# Designing a minibinder against a Clostridiaceae thioesterase family protein

The target is a thioesterase family protein from Clostridiaceae, possibly a single domain of it.

Target sequence: MELGMEHTSQFIVEEHHSAEFLGSGDLEVLATPALIAFLEKTCKDSIRPAMEKELTSVGIHIELDHLKASLIGAQIRCTSEVVAQEGKLIRFTVKAESNGSLIAQGKHTRAIVDRERFLAGLNK

Its site combines a strand from Gly59 to His66, a helical surface bearing Thr32, Pro33, Ile36, Ala37 and Glu40, and a loop around Leu22 to Asp26. The 66-residue binder pairs its third strand with the target strand and lays its helix against the helical surface and loop.

Starting binder: SVYIISETGVTREGDDIFVDIQIRKRAEDGEIIKEVRVRFPVPPDDENPEEEAERAARRLARILLS

All structures and binding outcomes here come from computation, not experiment. Each variant is built on, and compared with, the incumbent, the best design so far.

## The paired strands

Q: Binder Lys34 forms a salt bridge with target Glu40 and touches target Ile60, while binder Glu35 pairs with the target backbone and hydrogen-bonds to His61. What does Lys34→Ile/Glu35→Trp do?

A: It is predicted to be severely damaging, and no reliable complex emerges. Removing both polar side-chain interactions may be responsible, though their effects cannot be separated.

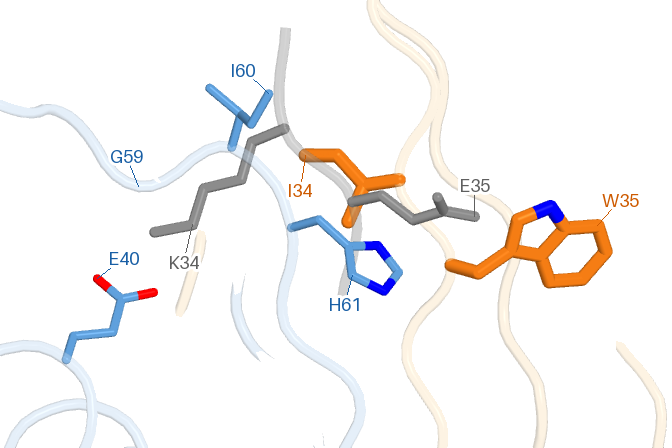
Lys34→Ile/Glu35→Trp laid onto the earlier pose near target Glu40, Ile60 and His61, with old side chains gray, new ones orange and target residues blue. Only one of the repeated predictions is pictured each time, with dashes for its possible hydrogen bonds; the text goes by what most predictions agree on, which may be fewer bonds.

Q: Binder Val36 rests against target Ile62. How does Val36→Met fare?

A: Computed binding goes down. Methionine still meets Ile62, but binder Glu35 loses its hydrogen bond to target His61. A flexible, unbranched side chain may support the strand less well than valine.

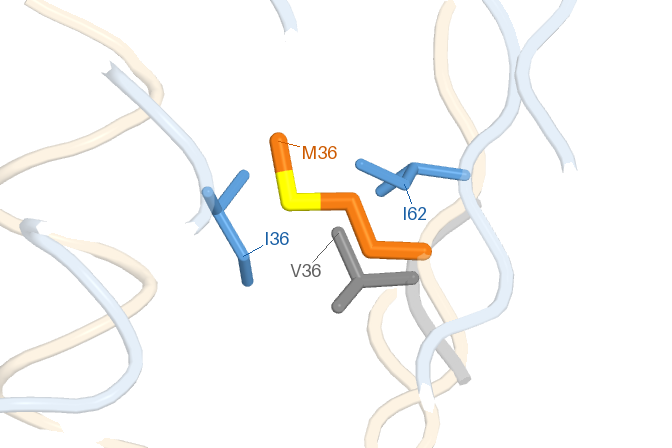
Val36→Met beside target Ile36 and Ile62.

Q: Binder Val36 touches target Ile62, and binder Leu64 covers target Pro33 and Ile36. What follows from Val36→Ile/Leu64→Met?

A: The pair is predicted to be tolerated, with no clear gain, so the incumbent stays. Both residues keep their partners, as suits conservative hydrophobic exchanges.

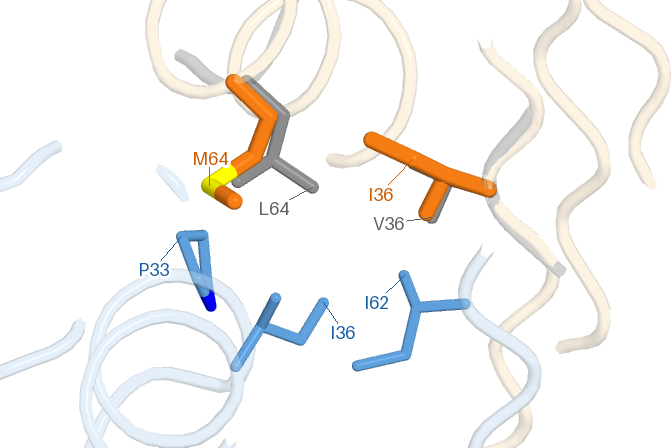
Val36→Ile/Leu64→Met with target Pro33, Ile36 and Ile62.

## The helix and its neighboring strand

Q: Binder Arg59 lies along target Gly23 and Ser24, hydrogen-bonding to their backbone, and forms a salt bridge with Asp26. What happens with Arg59→Asn?

A: This is predicted to improve binding and becomes the incumbent. Asparagine gives up the salt bridge but touches both loop residues and keeps the Gly23 hydrogen bond. A short polar side chain may fit the loop with less flexibility to lose.

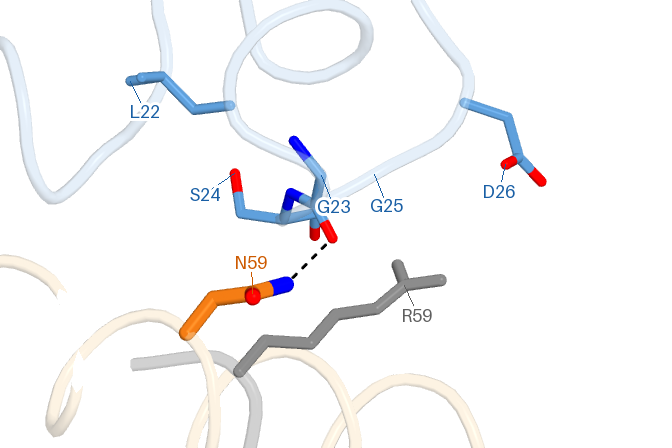
Arg59→Asn against the target loop from Leu22 to Asp26.

Q: Binder Lys34 pairs with target Glu40, and binder Ile63 contacts target Leu22 and Pro33. What about Lys34→Leu/Ile63→Met?

A: Computed binding falls sharply, leaving no dependable pose. Losing the lysine's charge is again a suspect, although the methionine may contribute.

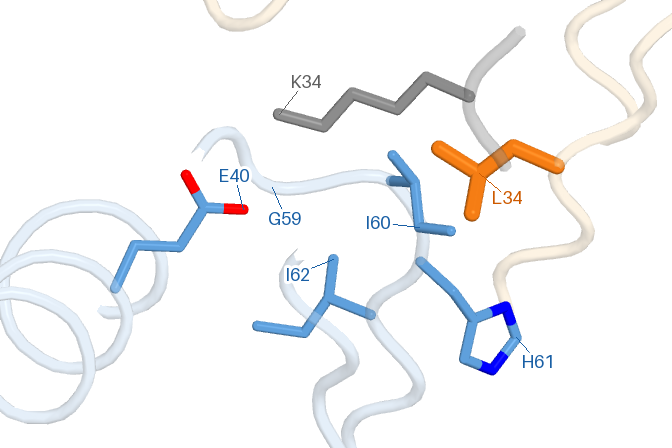
Lys34→Leu laid onto the earlier pose near target Glu40 and Gly59 to Ile62.

Q: Binder Arg37 makes backbone bonds to target Ile62 and Leu64 and a salt bridge with Glu63. Binder Leu60 sits on target Pro33. What is the effect of Arg37→Lys/Leu60→Ile?

A: The pair is predicted to be advantageous and is carried forward. Lysine keeps the backbone bonds and touches Glu63 without the salt bridge, while isoleucine stays on Pro33. These contacts do not explain the gain.

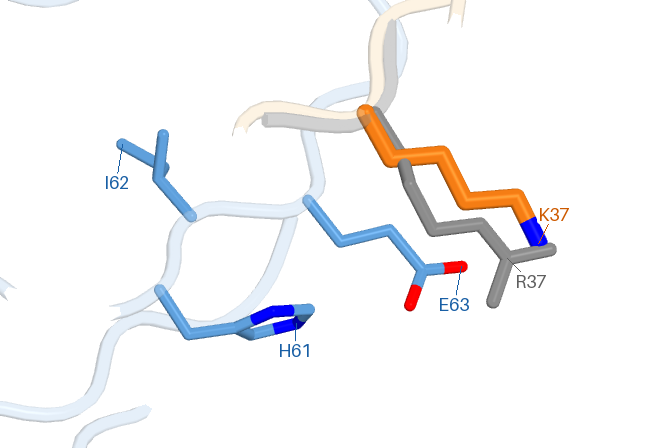
Arg37→Lys beside target His61, Ile62 and Glu63.

Q: Binder Ile60 now covers target Pro33. What does Ile60→Ala do?

A: It is predicted to impair binding. Alanine hardly reaches Pro33, and new contacts elsewhere do not compensate. The proline ring probably needs a larger hydrophobic partner.

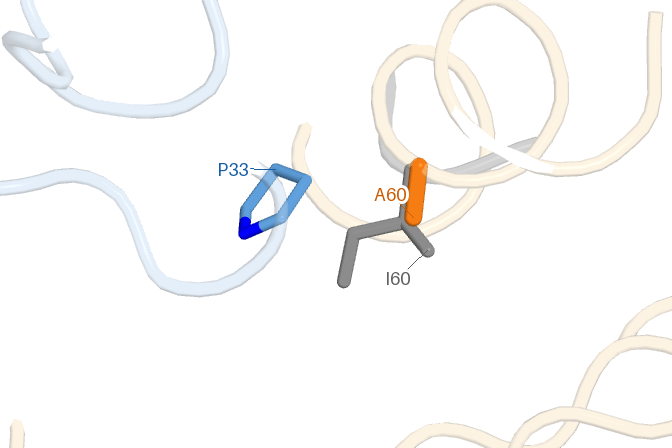
Ile60→Ala facing target Pro33.

Q: Binder Glu35 hydrogen-bonds to target His61, and binder Val38 leans on target Thr32. How does Glu35→Gln/Val38→Ala compare?

A: Computed binding declines. Glutamine preserves the backbone pairing but loses the His61 hydrogen bond, and alanine only grazes target Thr32, Ile36 and Leu64. Either loss could matter.

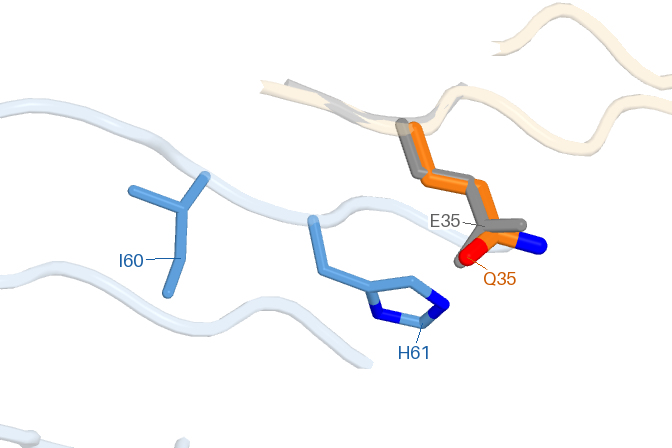
Glu35→Gln beside target Ile60 and His61.

## Along the strand and toward the loop

Q: Binder Lys34 reaches target Glu40, Gly59 and Ile60, while binder Lys37 lies against target Glu63. What comes of Lys34→Met/Lys37→His?

A: A large drop in binding is predicted. Methionine touches target Gly59, Ile60 and His61, and histidine keeps the backbone pairing while meeting His61 and Glu63. The Glu40 salt bridge is gone, a plausible cause shared by all three hydrophobic replacements of Lys34, though none is tested alone.

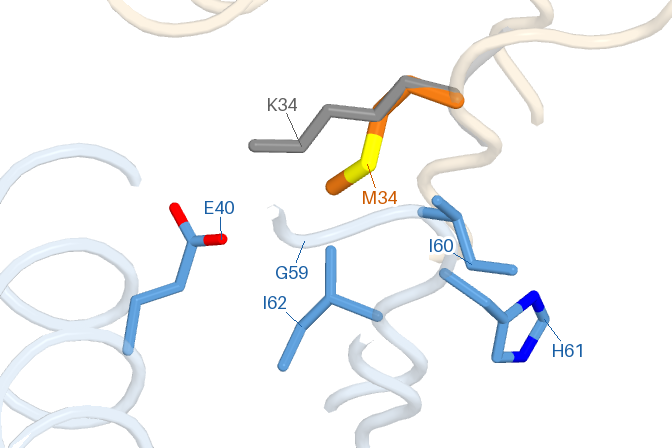
Lys34→Met near target Glu40 and Gly59 to Ile62.

Q: Binder Ile33 only brushes target Ile60, next to the bridge from binder Lys34 to target Glu40. How does Ile33→Phe/Lys34→Arg fare?

A: The pair is predicted to be damaging. Arginine keeps the salt bridge but loses contact with target Gly59, and phenylalanine adds little. Charge may not be enough, or the aromatic ring may carry its own cost.

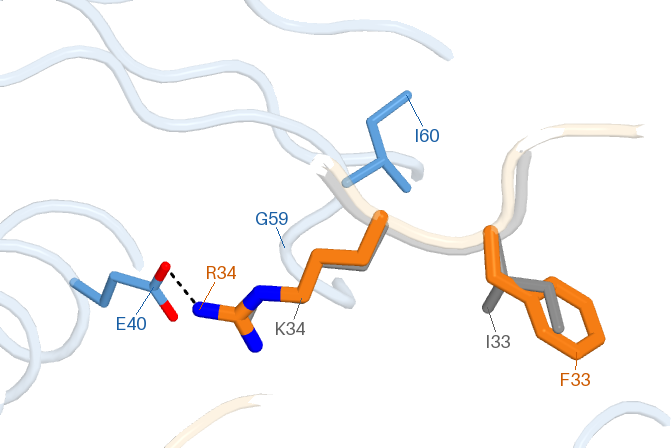
Ile33→Phe/Lys34→Arg with target Glu40, Gly59 and Ile60.

Q: Binder Pro41 touches target Leu67, and binder Glu52 has no lasting target contact. What happens with Pro41→Lys/Glu52→Lys?

A: Computed binding goes up, giving a new incumbent. Lys41 lightly meets target His66 and Leu67, and Lys52 grazes target Asp26. Replacing proline frees a backbone NH for pairing, and reversing the charge may suit Asp26, but such faint contacts confirm neither idea.

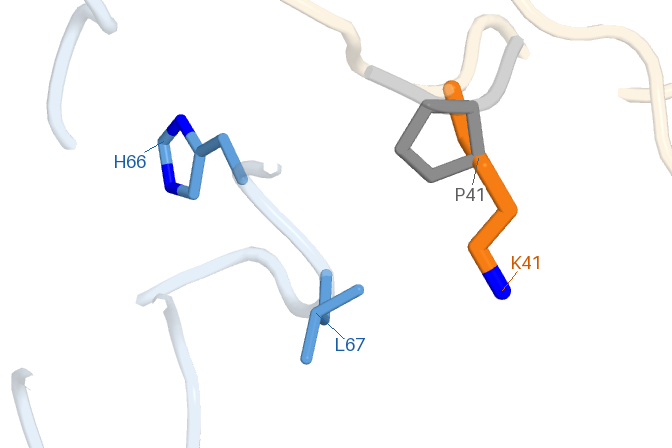
Pro41→Lys beside target His66 and Leu67.

Q: Binder Asn59 hydrogen-bonds to target Gly23, and binder Leu64 covers target Pro33 and Ile36. What does Asn59→Leu/Leu64→Met do?

A: It is predicted to impair binding. Leu59 touches target Leu22 and Pro33, but Met64 has no stable contact and binder Ile63 loses its packing. Since Met64 appeared earlier in a tolerated pair, suspicion leans toward losing the polar residue at 59.

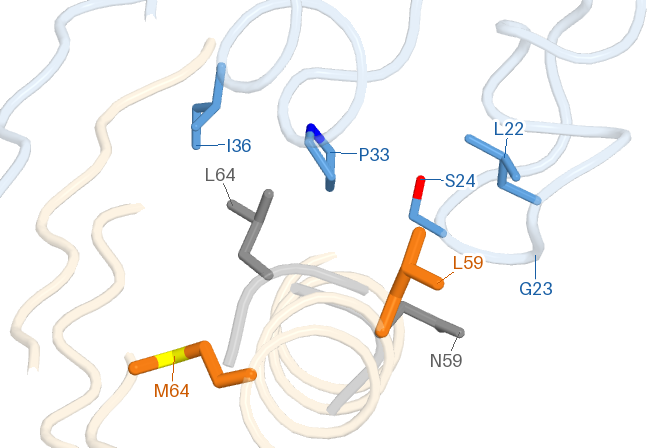
Asn59→Leu/Leu64→Met with target Leu22 to Ser24, Pro33 and Ile36.

Q: Binder Val36 contacts target Ile62, and binder Ile60 contacts target Pro33. What follows from Val36→Pro/Ile60→Thr?

A: Predicted binding collapses, with no trustworthy pose. Proline likely distorts the pairing strand, while threonine brings a hydroxyl to a hydrophobic contact.

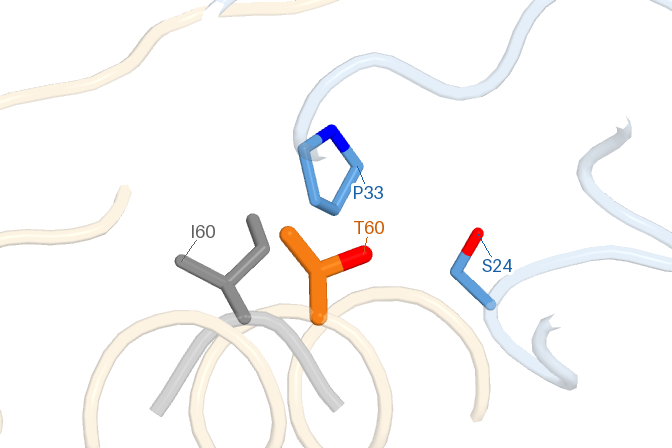
Ile60→Thr near target Ser24 and Pro33.

Q: Binder Phe40 just skims target Thr32 and His66, and binder Asn59 holds the target loop at Gly23 and Ser24. What about Phe40→Glu/Asn59→Ala?

A: Computed binding goes down. Glutamate gains a hydrogen bond to Thr32, but alanine retains only the Ser24 contact. Losing the loop hydrogen bond or the aromatic ring may outweigh that gain.

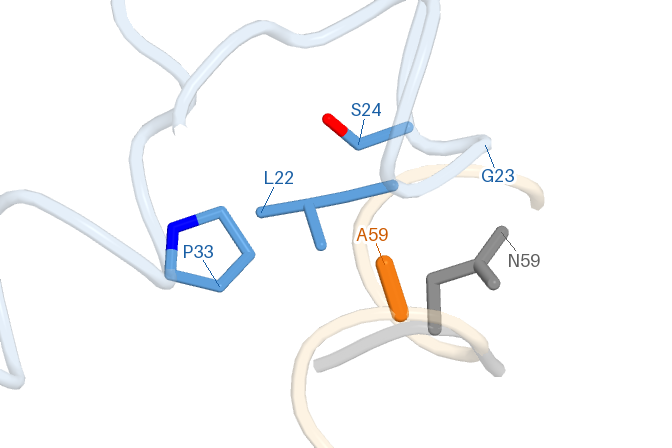
Asn59→Ala with target Leu22 to Ser24 and Pro33.

## Facing the target's helical surface

Q: Binder Val38 sits on target Thr32, and binder Arg39 pairs with the backbone of target Leu64 and His66. How does Val38→Arg/Arg39→His compare?

A: It is predicted to be highly damaging, and the model finds no convincing complex. Position 38 faces largely nonpolar surroundings, where a long charged side chain probably fits poorly.

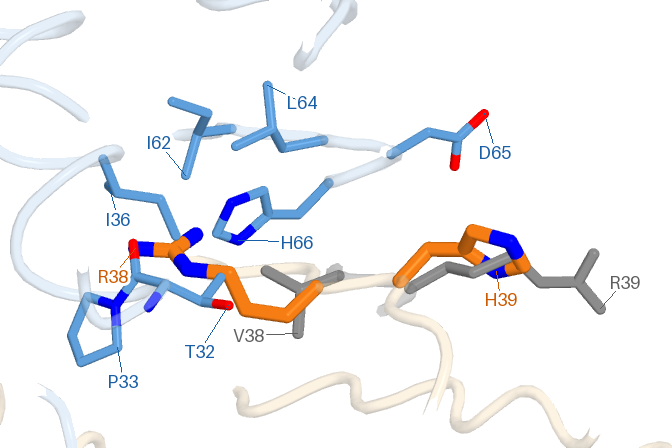
Val38→Arg/Arg39→His laid onto the earlier pose near target Thr32, Ile36, Leu64 and His66.

Q: With binder Val38 still against target Thr32, what does Val38→Lys do alone?

A: Computed binding plunges, again without a reliable pose. One substitution here is enough, supporting the inference that this pocket disfavors long, positively charged residues.

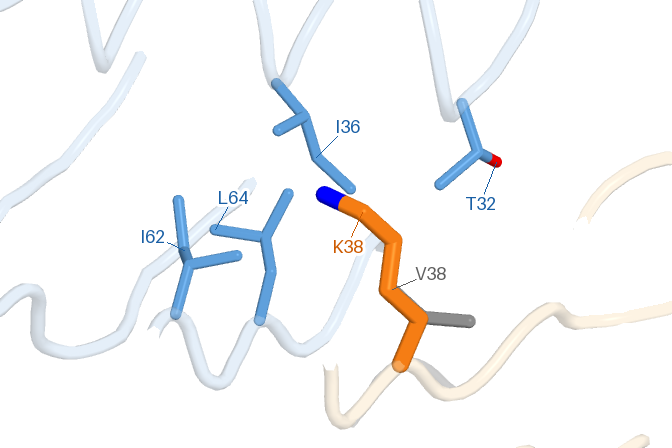
Val38→Lys laid onto the earlier pose among target Thr32, Ile36, Ile62 and Leu64.

Q: Binder Val36 touches target Ile62, and binder Ala56 scarcely reaches target Ser24. What is the effect of Val36→Ile/Ala56→Leu?

A: The pair is predicted to be advantageous and becomes the incumbent. Isoleucine keeps Ile62, and leucine lightly meets target Ser24, Thr32 and Pro33. Binder Asn59 loses its Gly23 bond, but binder Arg39 gains contact with target Asp65, Phe40 with His66, and Lys41 with the His66 backbone. The added bulk may seat the strand better, though neither substitution is isolated.

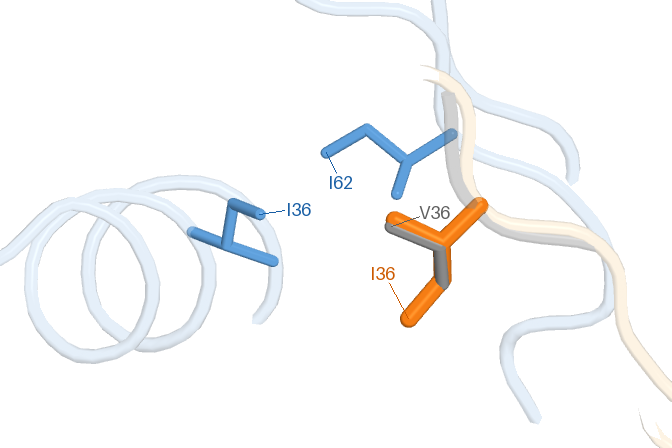
Val36→Ile beside target Ile36 and Ile62.

Q: Binder Ile60 and Ile63 both cover target Pro33, and Ile63 also touches target Leu22. What comes of Ile60→Val/Ile63→Ala?

A: This is predicted to impair binding greatly. Both still touch Pro33, and valine adds target Ser24, but the Leu22 contact disappears, as do hydrogen bonds from binder Arg55 and Asn59 to the target loop. Shrinking both side chains probably unsettles the helix's fit.

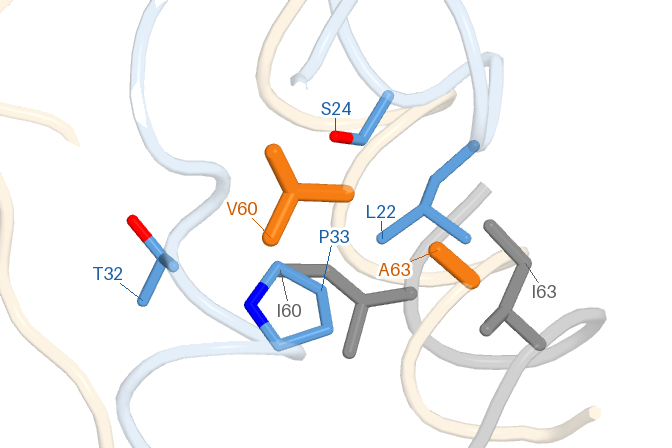
Ile60→Val/Ile63→Ala, with the old binder laid onto the new pose, near target Leu22, Ser24, Thr32 and Pro33.

Q: From those same contacts, binder Ile60 on target Pro33 and binder Ile63 on Pro33 and Leu22, what does Ile60→Leu/Ile63→Tyr do?

A: Computed binding rises, and both substitutions are kept. Leucine stays on Pro33, while tyrosine spreads across target Pro33, Ile36 and Ala37 and hydrogen-bonds to Glu40. Binder Arg55 loses its salt bridge to target Asp26. The ring's wider coverage and polar tip are the likely benefit, although tyrosine is not tested alone.

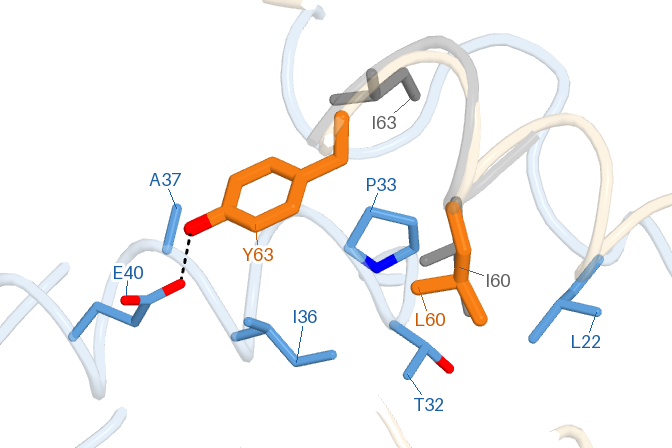
Ile60→Leu/Ile63→Tyr with target Leu22, Pro33, Ile36, Ala37 and Glu40.

## The whole interface

That variant is the overall best, with a confidently modelled interface and predicted binding far above the start. It carries Val36→Ile/Arg37→Lys/Pro41→Lys/Glu52→Lys/Ala56→Leu/Arg59→Asn/Ile63→Tyr, with position 60 back at leucine.

Final binder: SVYIISETGVTREGDDIFVDIQIRKRAEDGEIIKEIKVRFKVPPDDENPEEKAERLARNLARYLLS

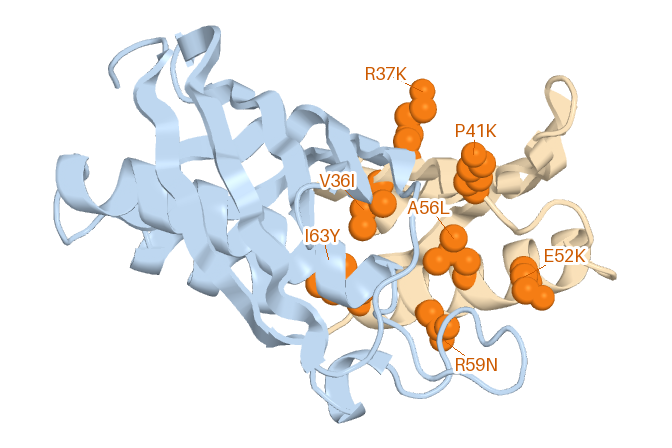
The final complex, with the target pale blue, the binder pale orange and side chains that differ from the start as orange spheres.

The predictions favor a binder strand whose backbone pairs with target Ile60 through His66, using binder positions 35, 37, 39 and 41. Along it, they favor Lys34 for target Glu40, Glu35 for target His61, a branched hydrophobic residue at 36 for target Ile62, and valine at 38 for target Thr32.

On the binder helix, they favor leucine or isoleucine at 60 over target Pro33, tyrosine at 63 reaching target Glu40, and a short polar asparagine at 59 for the loop backbone. Leucine at 56 and lysines at 37, 41 and 52 also belong to favored pairs, while salt bridges to target Asp26 and Glu63 appear dispensable.

The predictions argue against lysine or arginine at binder position 38, methionine at 36 and alanine at 60. With less certainty, because the substitutions come in pairs, they also disfavor hydrophobic residues at 34, proline at 36, leucine or alanine at 59, and shrinking 60 and 63 together.